# Designing a minibinder for an Escherichia coli DUF4760 domain-containing protein

The target is a DUF4760 domain-containing protein from Escherichia coli.

Target sequence: MQYIESLHTLKQVHRSGKSFRSYVFPCDGCIITDEEMAERRKFQYILNFYERVAVSIREGIYDEKMIKRTSYTTVVETYDIAEPLIKAIRESINSDTTYQEFEWLVRRWKANPLRKNESEFK

Starting binder sequence: NDDDDDDEEKLKFQAEILVILILNAGKQKLAEAKESEEVKKLKEFLKEFVAEVFKYFDEKNYKAALELVKKRQKEFLKLYEIIENQ

Predicted structure:
């Protein structure tokens, strides 16, 4: 499933220590390999996925409570991992707004984090 | 609805994404949890959910698919939280 593979690839690259910026701005004399191009497409898939999630939450189409309670850690961690990539993409196309809805959602959730107060209803 | 209100492709994307979120969260919860009656209920919920959604996707009725998935969110959360609070 493309979602799982894309998320896995993002996390693998993060764990490897390789710069996400290098997928947007390769060093001088470097060429981006076929494998790196495939990885870049997976990064783009997952960023677009969460951008659409954020839009659908803002528009009231998705139940935000359900998504937050079931997916908070994954969404927030994915954004934090991908933030250097997002910044590089914005720089490359001279845009302040690329993936701004994903950013909005993450900021909103960080302002009201998911608590272990687990609804205090025991 | 008018052709200008909703793009059929937008409705399809919205339904698919929400299905993926529910299935991924459900599968992860099932992998973490000890067997119980609540775990059995979640397994059956996910099976029935996929079958219901698949029917509408097969018909290319993405508006109905999205409405079904939206309706199932609350039921999913209830089951998810019962297991989480065990």
């Amino acid at each position: 499933m493309q979602y799982i593979e894309s998320l896995h690839t993002l996390k693998q690259v993060h764990r490897s220590g390789k710069s996400f910026r290098s997928y947007v701005f390769p060093c001088d004399g470097c060429i981006i390999t076929d494998e790196e191009m495939a990885e870049r497409r997976k990064f783009q898939y997952i960023l677009n996925f969460y951008e659409r999630v954020a839009v659908s939450i803002r528009e009231g189409i998705y139940d935000e409570k359900m998504i937050k309670r079931t997916s908070y850690t994954t969404v927030v961690e994915t954004y934090d991992i991908a933030e250097p990539l997002i910044k590089a993409i914005r720089e490359s196309i001279n845009s302040d707004t690329t993936y701004q809805e994903f950013e909005w959602l993450v900021r909103r959730w960080k302002a009201n984090p998911l608590r272990k107060n687990e609804s205090e209803f025991k | 609805n008018d052709d200008d209100d909703d793009d059929e492709e937008k409705l399809k994307f919205q339904a698919e994404i929400l299905v993926i979120l529910i299935l991924n969260a459900g599968k992860q919860k099932l992998a973490e949890a000890k067997e119980s009656e609540e775990v059995k209920k979640l397994k059956e919920f996910l099976k029935e959910f996929v079958a219901e959604v698949f029917k509408y996707f097969d018909e290319k009725n993405y508006k109905a698919a999205l409405e079904l998935v939206k309706k199932r969110q609350k039921e999913f959360l209830k089951l998810y939280e019962i297991i989480e609070n065990q």

All structures and binding outcomes here are computed predictions; none has been measured.

## 1. N24H

What is the verdict on N24H, in the binder's first helix? Favorable: predicted binding is stronger than in the starting design.

Binder Asn24 rests against target Tyr3, and histidine keeps that partner. Its flat imidazole ring may meet the tyrosine ring better than a small amide does, while remaining polar enough to tolerate water. N24H is carried forward, and this variant becomes the reference, the best design so far, on which the next substitution is made and judged.

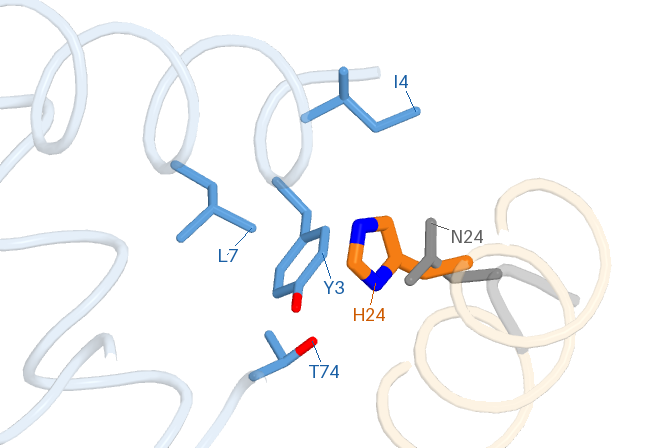
N24H with target Tyr3, Ile4, Leu7 and Thr74, showing the old side chain in gray, the new one in orange and target residues in blue. Dashes in these pictures mark polar contacts in a single prediction; the discussion ignores those that don't recur across predictions.

## 2. F76Y

How should we characterise F76Y, in the binder's third helix? It impairs predicted binding, so the reference stands.

Binder Phe76 lies against target Thr70, as does its replacement, so the contacts alone do not explain the loss. Tyrosine adds only a hydroxyl, which may be costly to shield from water without a hydrogen-bond partner.

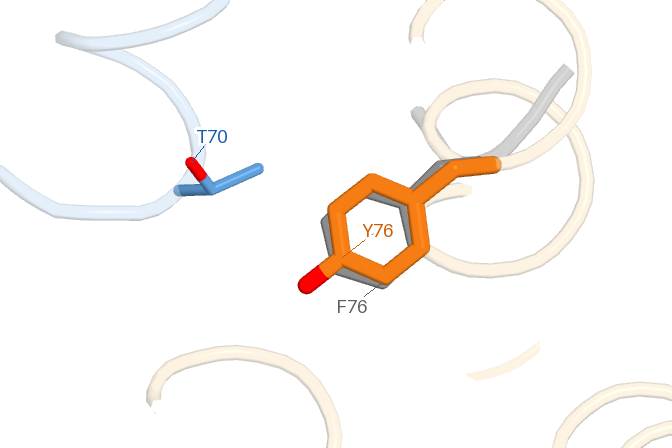
F76Y beside target Thr70.

## 3. E81W

Would a colleague be right to expect E81W to bind more poorly than the reference? Yes, modelled binding weakens, and the substitution is dropped.

Glu81, on the binder's third helix, forms a salt bridge with target Arg69. Tryptophan instead hydrogen-bonds to that arginine's backbone and touches target Arg69, Lys116 and Phe121, while binder Leu77 also reaches Phe121. The charge pair appears to be worth more than all this added contact.

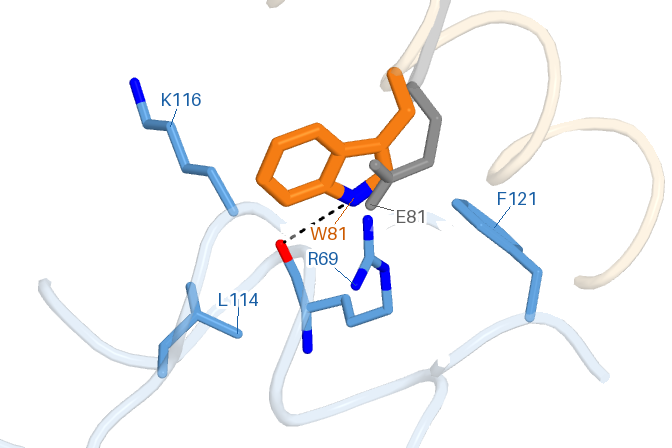
E81W with target Arg69, Leu114, Lys116 and Phe121.

## 4. F76M

Suppose F76M is introduced: what happens to binding? It is predicted to weaken sharply, so phenylalanine stays.

Methionine only grazes target Thr70, where binder Phe76 sits snugly. Binder Leu77 picks up contact with Thr70, evidently without making up the difference. A flexible chain, though hydrophobic, probably cannot reproduce the fit of the rigid ring.

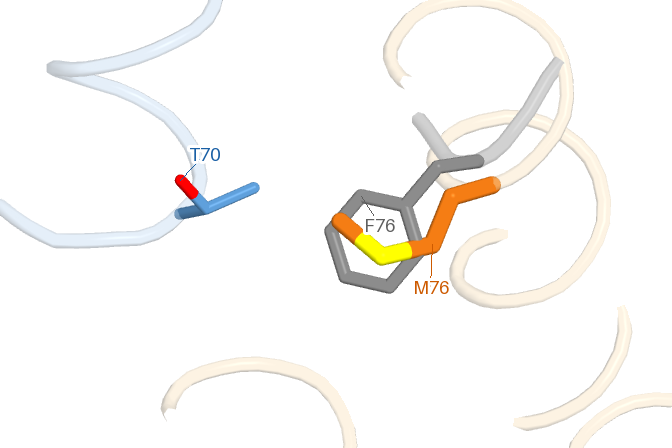
F76M beside target Thr70.

## 5. F76W

Does F76W reduce predicted binding? Yes, greatly, and the reference is unchanged.

Despite its larger ring system, tryptophan loses most of the contact that binder Phe76 makes with target Thr70. Taken with tyrosine and methionine, this suggests that the site selects for the size and shape of a plain phenyl ring. Being aromatic or greasy does not seem sufficient.

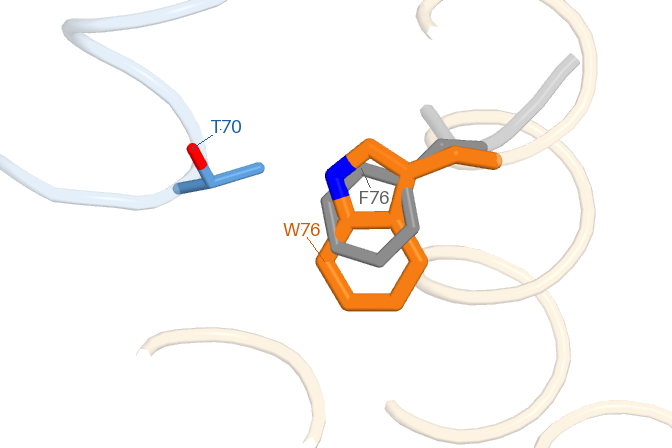
F76W beside target Thr70.

## 6. Y80K

Where does the verdict fall on Y80K? Strongly unfavorable: computed binding is far weaker, and tyrosine is retained.

Tyr80, on the binder's third helix, leans on target Thr70, whereas lysine hydrogen-bonds to the backbone of target Arg69. Binder Gln73 and Leu77 gain contacts with Thr70, but binder Leu18, Leu21 and Lys70 lose target Ile67, Val53 and Ile61, respectively. Such scattered changes suggest that the ring helps seat the whole binder.

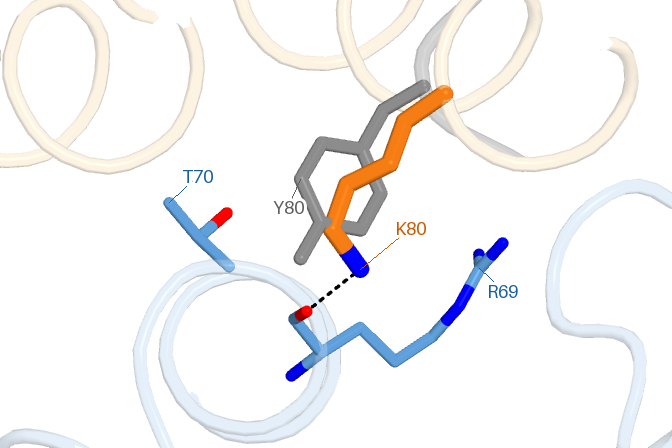
Y80K with target Arg69 and Thr70.

## 7. L18D

How would you describe the outcome of L18D? Predicted binding is severely impaired, and the variant is set aside.

Leu18, on the binder's first helix, nestles against target Tyr62 and Ile67. With aspartate, the binder cannot be placed reliably, so there are no new contacts to interpret. The likely problem is the cost of stripping water from a carboxylate to press it against a largely nonpolar surface.

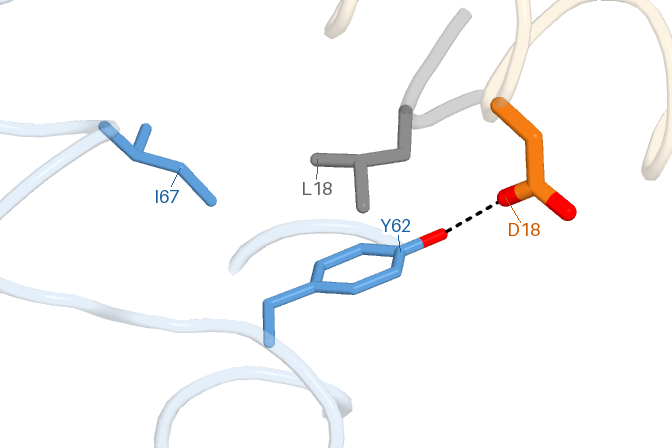
L18D with target Tyr62 and Ile67.

## 8. Q73T

A colleague expects Q73T to weaken binding; does the prediction agree? It does, and glutamine stays.

Gln73, on the binder's third helix, touches target Met66. Threonine preserves that contact, but binder Lys70 parts from target Ile61. A shorter side chain that branches near the backbone may fill this space less well, and threonine is generally less comfortable in a helix.

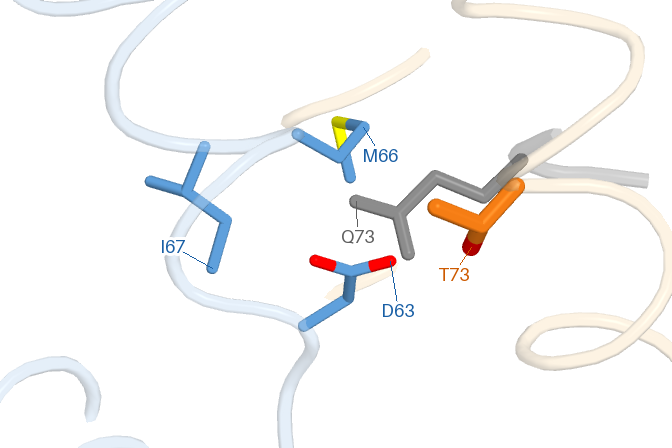
Q73T with target Asp63, Met66 and Ile67.

## 9. Q73K

What would happen if we introduced Q73K? Binding is expected to become much weaker, so the reference holds.

Binder Gln73 has a settled place against target Met66, but the lysine variant yields no trustworthy arrangement of the complex. Any explanation is therefore tentative. Since threonine also loses ground, the position may need both glutamine's reach and its neutral polar tip.

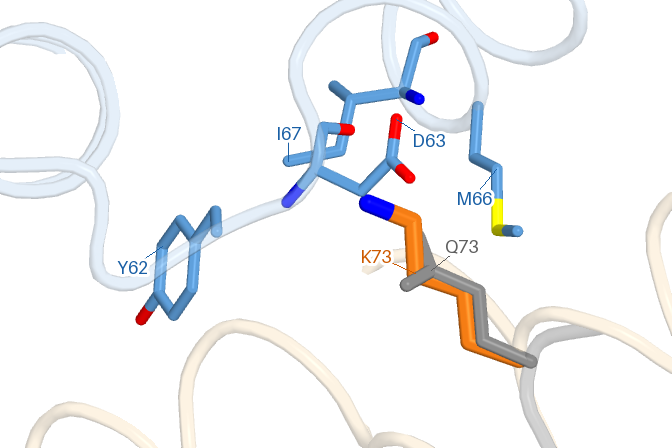
Q73K laid onto the earlier design's pose, with target Tyr62, Asp63, Met66 and Ile67.

## 10. A25W

Does A25W lower modelled binding? Yes, by a wide margin, and alanine is kept.

Ala25, on the binder's first helix, meets target Thr70. Tryptophan extends to target Ser71 and Thr74 as well, hydrogen-bonding to the serine. Meanwhile, binder Leu18 and Leu21 both lose target Ile67, and Leu21 also loses target Val53. The bulky ring probably props the helix away from the hydrophobic surface those leucines cover.

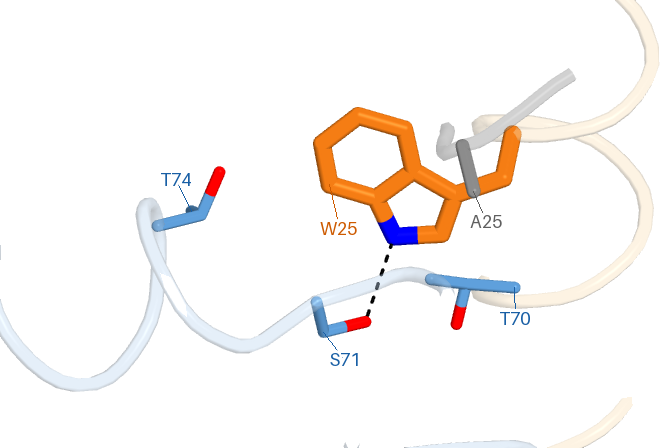
A25W with target Thr70, Ser71 and Thr74.

## 11. I20R

What is your verdict on I20R? The prediction is unfavorable, with far weaker binding, so the substitution is discarded.

Ile20, on the binder's first helix, spans target Met1, Tyr3 and Phe49. Arginine holds only Phe49, and the salt bridge from binder Lys10 to target Glu59 disappears. A long, charged side chain seems poorly matched to this mostly nonpolar patch.

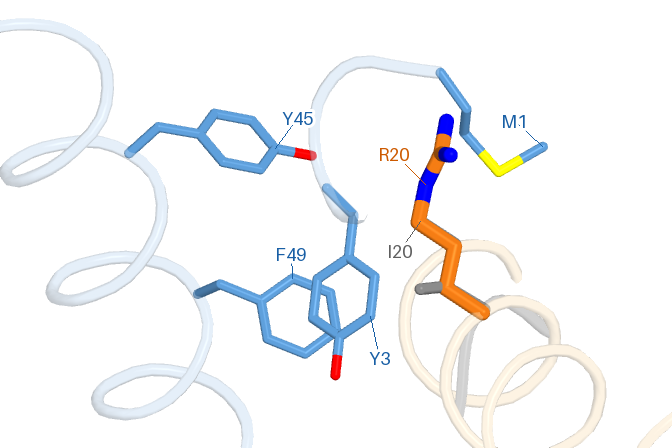
I20R with target Met1, Tyr3, Tyr45 and Phe49.

## 12. I20Y

How might we sum up I20Y? Computed binding is badly impaired, and isoleucine remains.

Tyrosine reaches target Met1, Tyr3 and Phe49, just as binder Ile20 does, yet binder Lys10 again loses target Glu59. Both arginine and tyrosine are longer and more polar than isoleucine, and either may shift the helix enough to disturb a distant pair. Keeping the same neighbors does not guarantee the same fit.

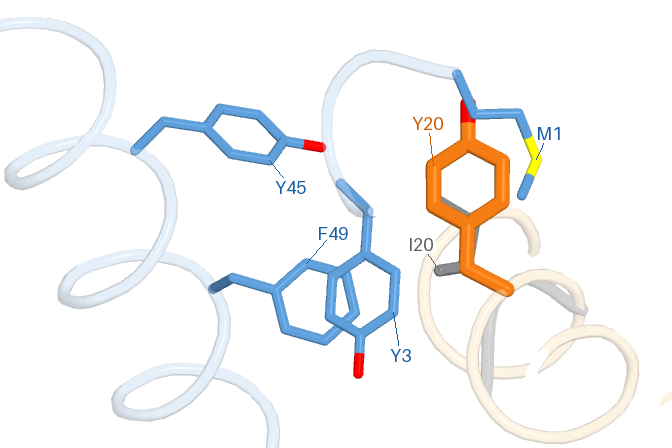
I20Y with target Met1, Tyr3, Tyr45 and Phe49.

## 13. I17D

Would a colleague be right to expect I17D to bind more poorly than the reference? No, it is predicted to bind more strongly.

Ile17, on the binder's first helix, contacts target Phe49, Arg52 and Tyr62. Aspartate keeps Phe49, gives up Tyr62 and forms a salt bridge with Arg52. Elsewhere, binder Leu66 gains target Ile61, while binder Gln14 loses it and binder Leu18 loses target Ile67.

The new charge pair plausibly outweighs the lost packing. Unlike position 18, this site offers aspartate a positive partner. The reference is now N24H+I17D.

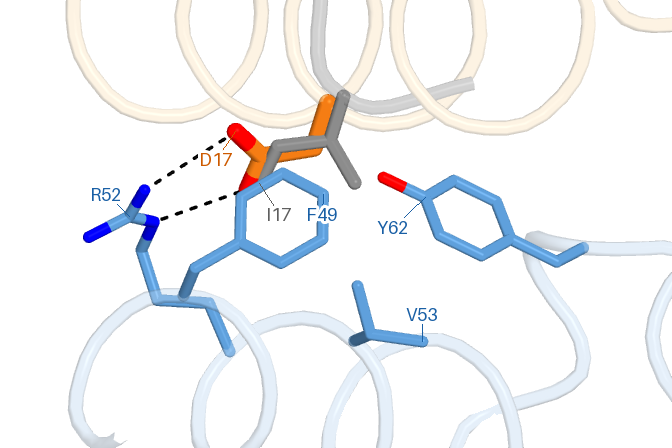
I17D with target Phe49, Arg52, Val53 and Tyr62.

## 14. E84K

Suppose we add E84K: what becomes of binding? The prediction shows little change, and the substitution is not adopted.

Glu84, near the end of the binder's third helix, touches target Glu120, while lysine finds no lasting partner. Reversing the charge might seem to invite a salt bridge, but none persists. The original contact probably contributes little.

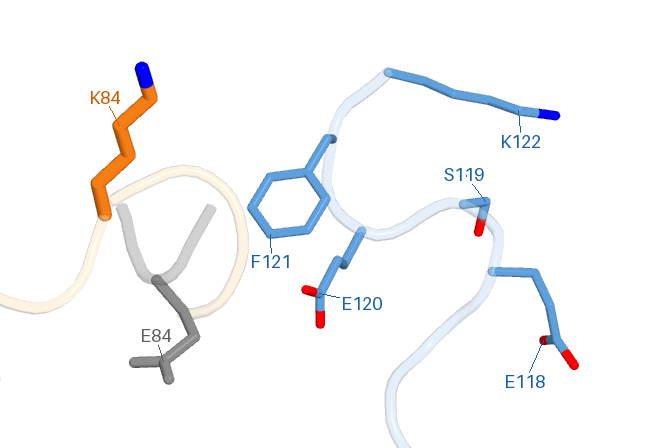
E84K with target Glu118, Ser119, Glu120, Phe121 and Lys122.

## 15. A25G

Does A25G diminish predicted binding? Yes, steeply, so the reference keeps alanine.

Without its methyl group, binder position 25 loses its hold on target Thr70. Other contacts rearrange: binder Gln14 and Lys70 gain interactions with target Ile61, and binder Gln28 with target Thr74. Binder Ile22 and Leu66 lose target Met66 and Ile61, respectively, and binder Gln73 loses a hydrogen bond to the backbone of target Asp63.

Glycine may both leave a gap and loosen the helix. Together with A25W, this points to a space suited to a small side chain.

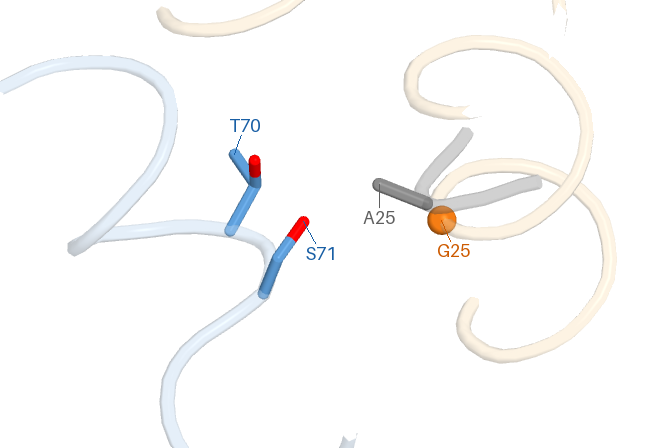
A25G with target Thr70 and Ser71.

## 16. E32K

What verdict does E32K earn? An indifferent one: modelled binding is about the same, and the reference stands.

At this position on the binder's first helix, neither glutamate nor lysine steadily engages the target. Some contacts come and go elsewhere; for example, binder Leu18 regains target Ile67 while binder Ile22 loses target Met66. These shifts appear either to cancel or to matter little.

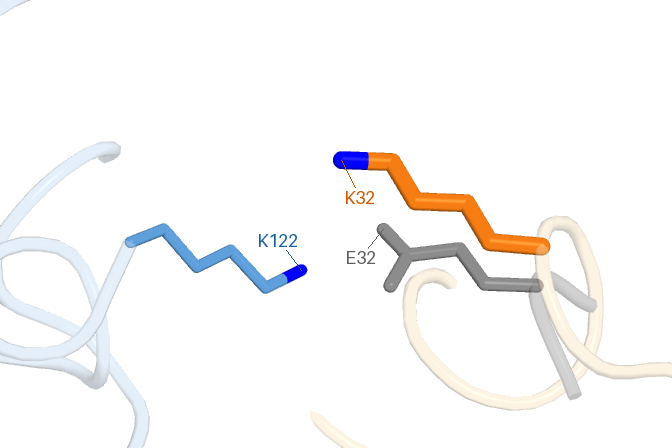
E32K with target Lys122.

## The final design and what the target favors

The best design overall is N24H+I17D. It is predicted to bind far better than the starting design, and its interface is modelled with confidence.

Final binder sequence: NDDDDDDEEKLKFQAEDLVILILHAGKQKLAEAKESEEVKKLKEFLKEFVAEVFKYFDEKNYKAALELVKKRQKEFLKLYEIIENQ

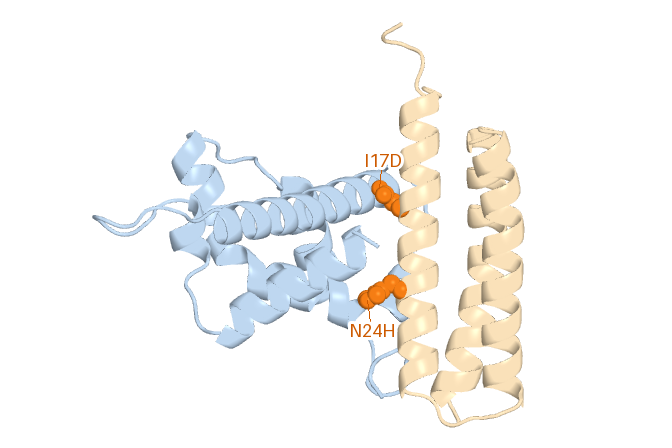
The whole final complex, with the target in pale blue, the binder in pale orange and the N24H+I17D side chains as orange spheres.

What, then, does this target want? Along the binder's first helix, the predictions favor a hydrophobic center: Leu18 against target Tyr62, and Ile20 against target Met1, Tyr3 and Phe49. Binder Leu21 and Ile22 extend that surface, although neither is varied here. Around it, the favored choices are an acidic residue at 17 facing target Arg52, histidine at 24 beside target Tyr3 and Ile4, and a small alanine at 25 against target Thr70.

Along the binder's third helix, the predictions favor neutral, polar Gln73 by target Asp63 and Met66, the rings of Phe76 and Tyr80 at target Thr70, and acidic Glu81 paired with target Arg69. Binder positions 32 and 84 tolerate a charge reversal.

The predictions argue against aspartate at binder position 18, long polar side chains at 20, bulk or glycine at 25, and any of the tested replacements at 73, 76 and 80. They also discourage trading a salt bridge or central hydrophobic packing for a large side chain that merely touches more of the target.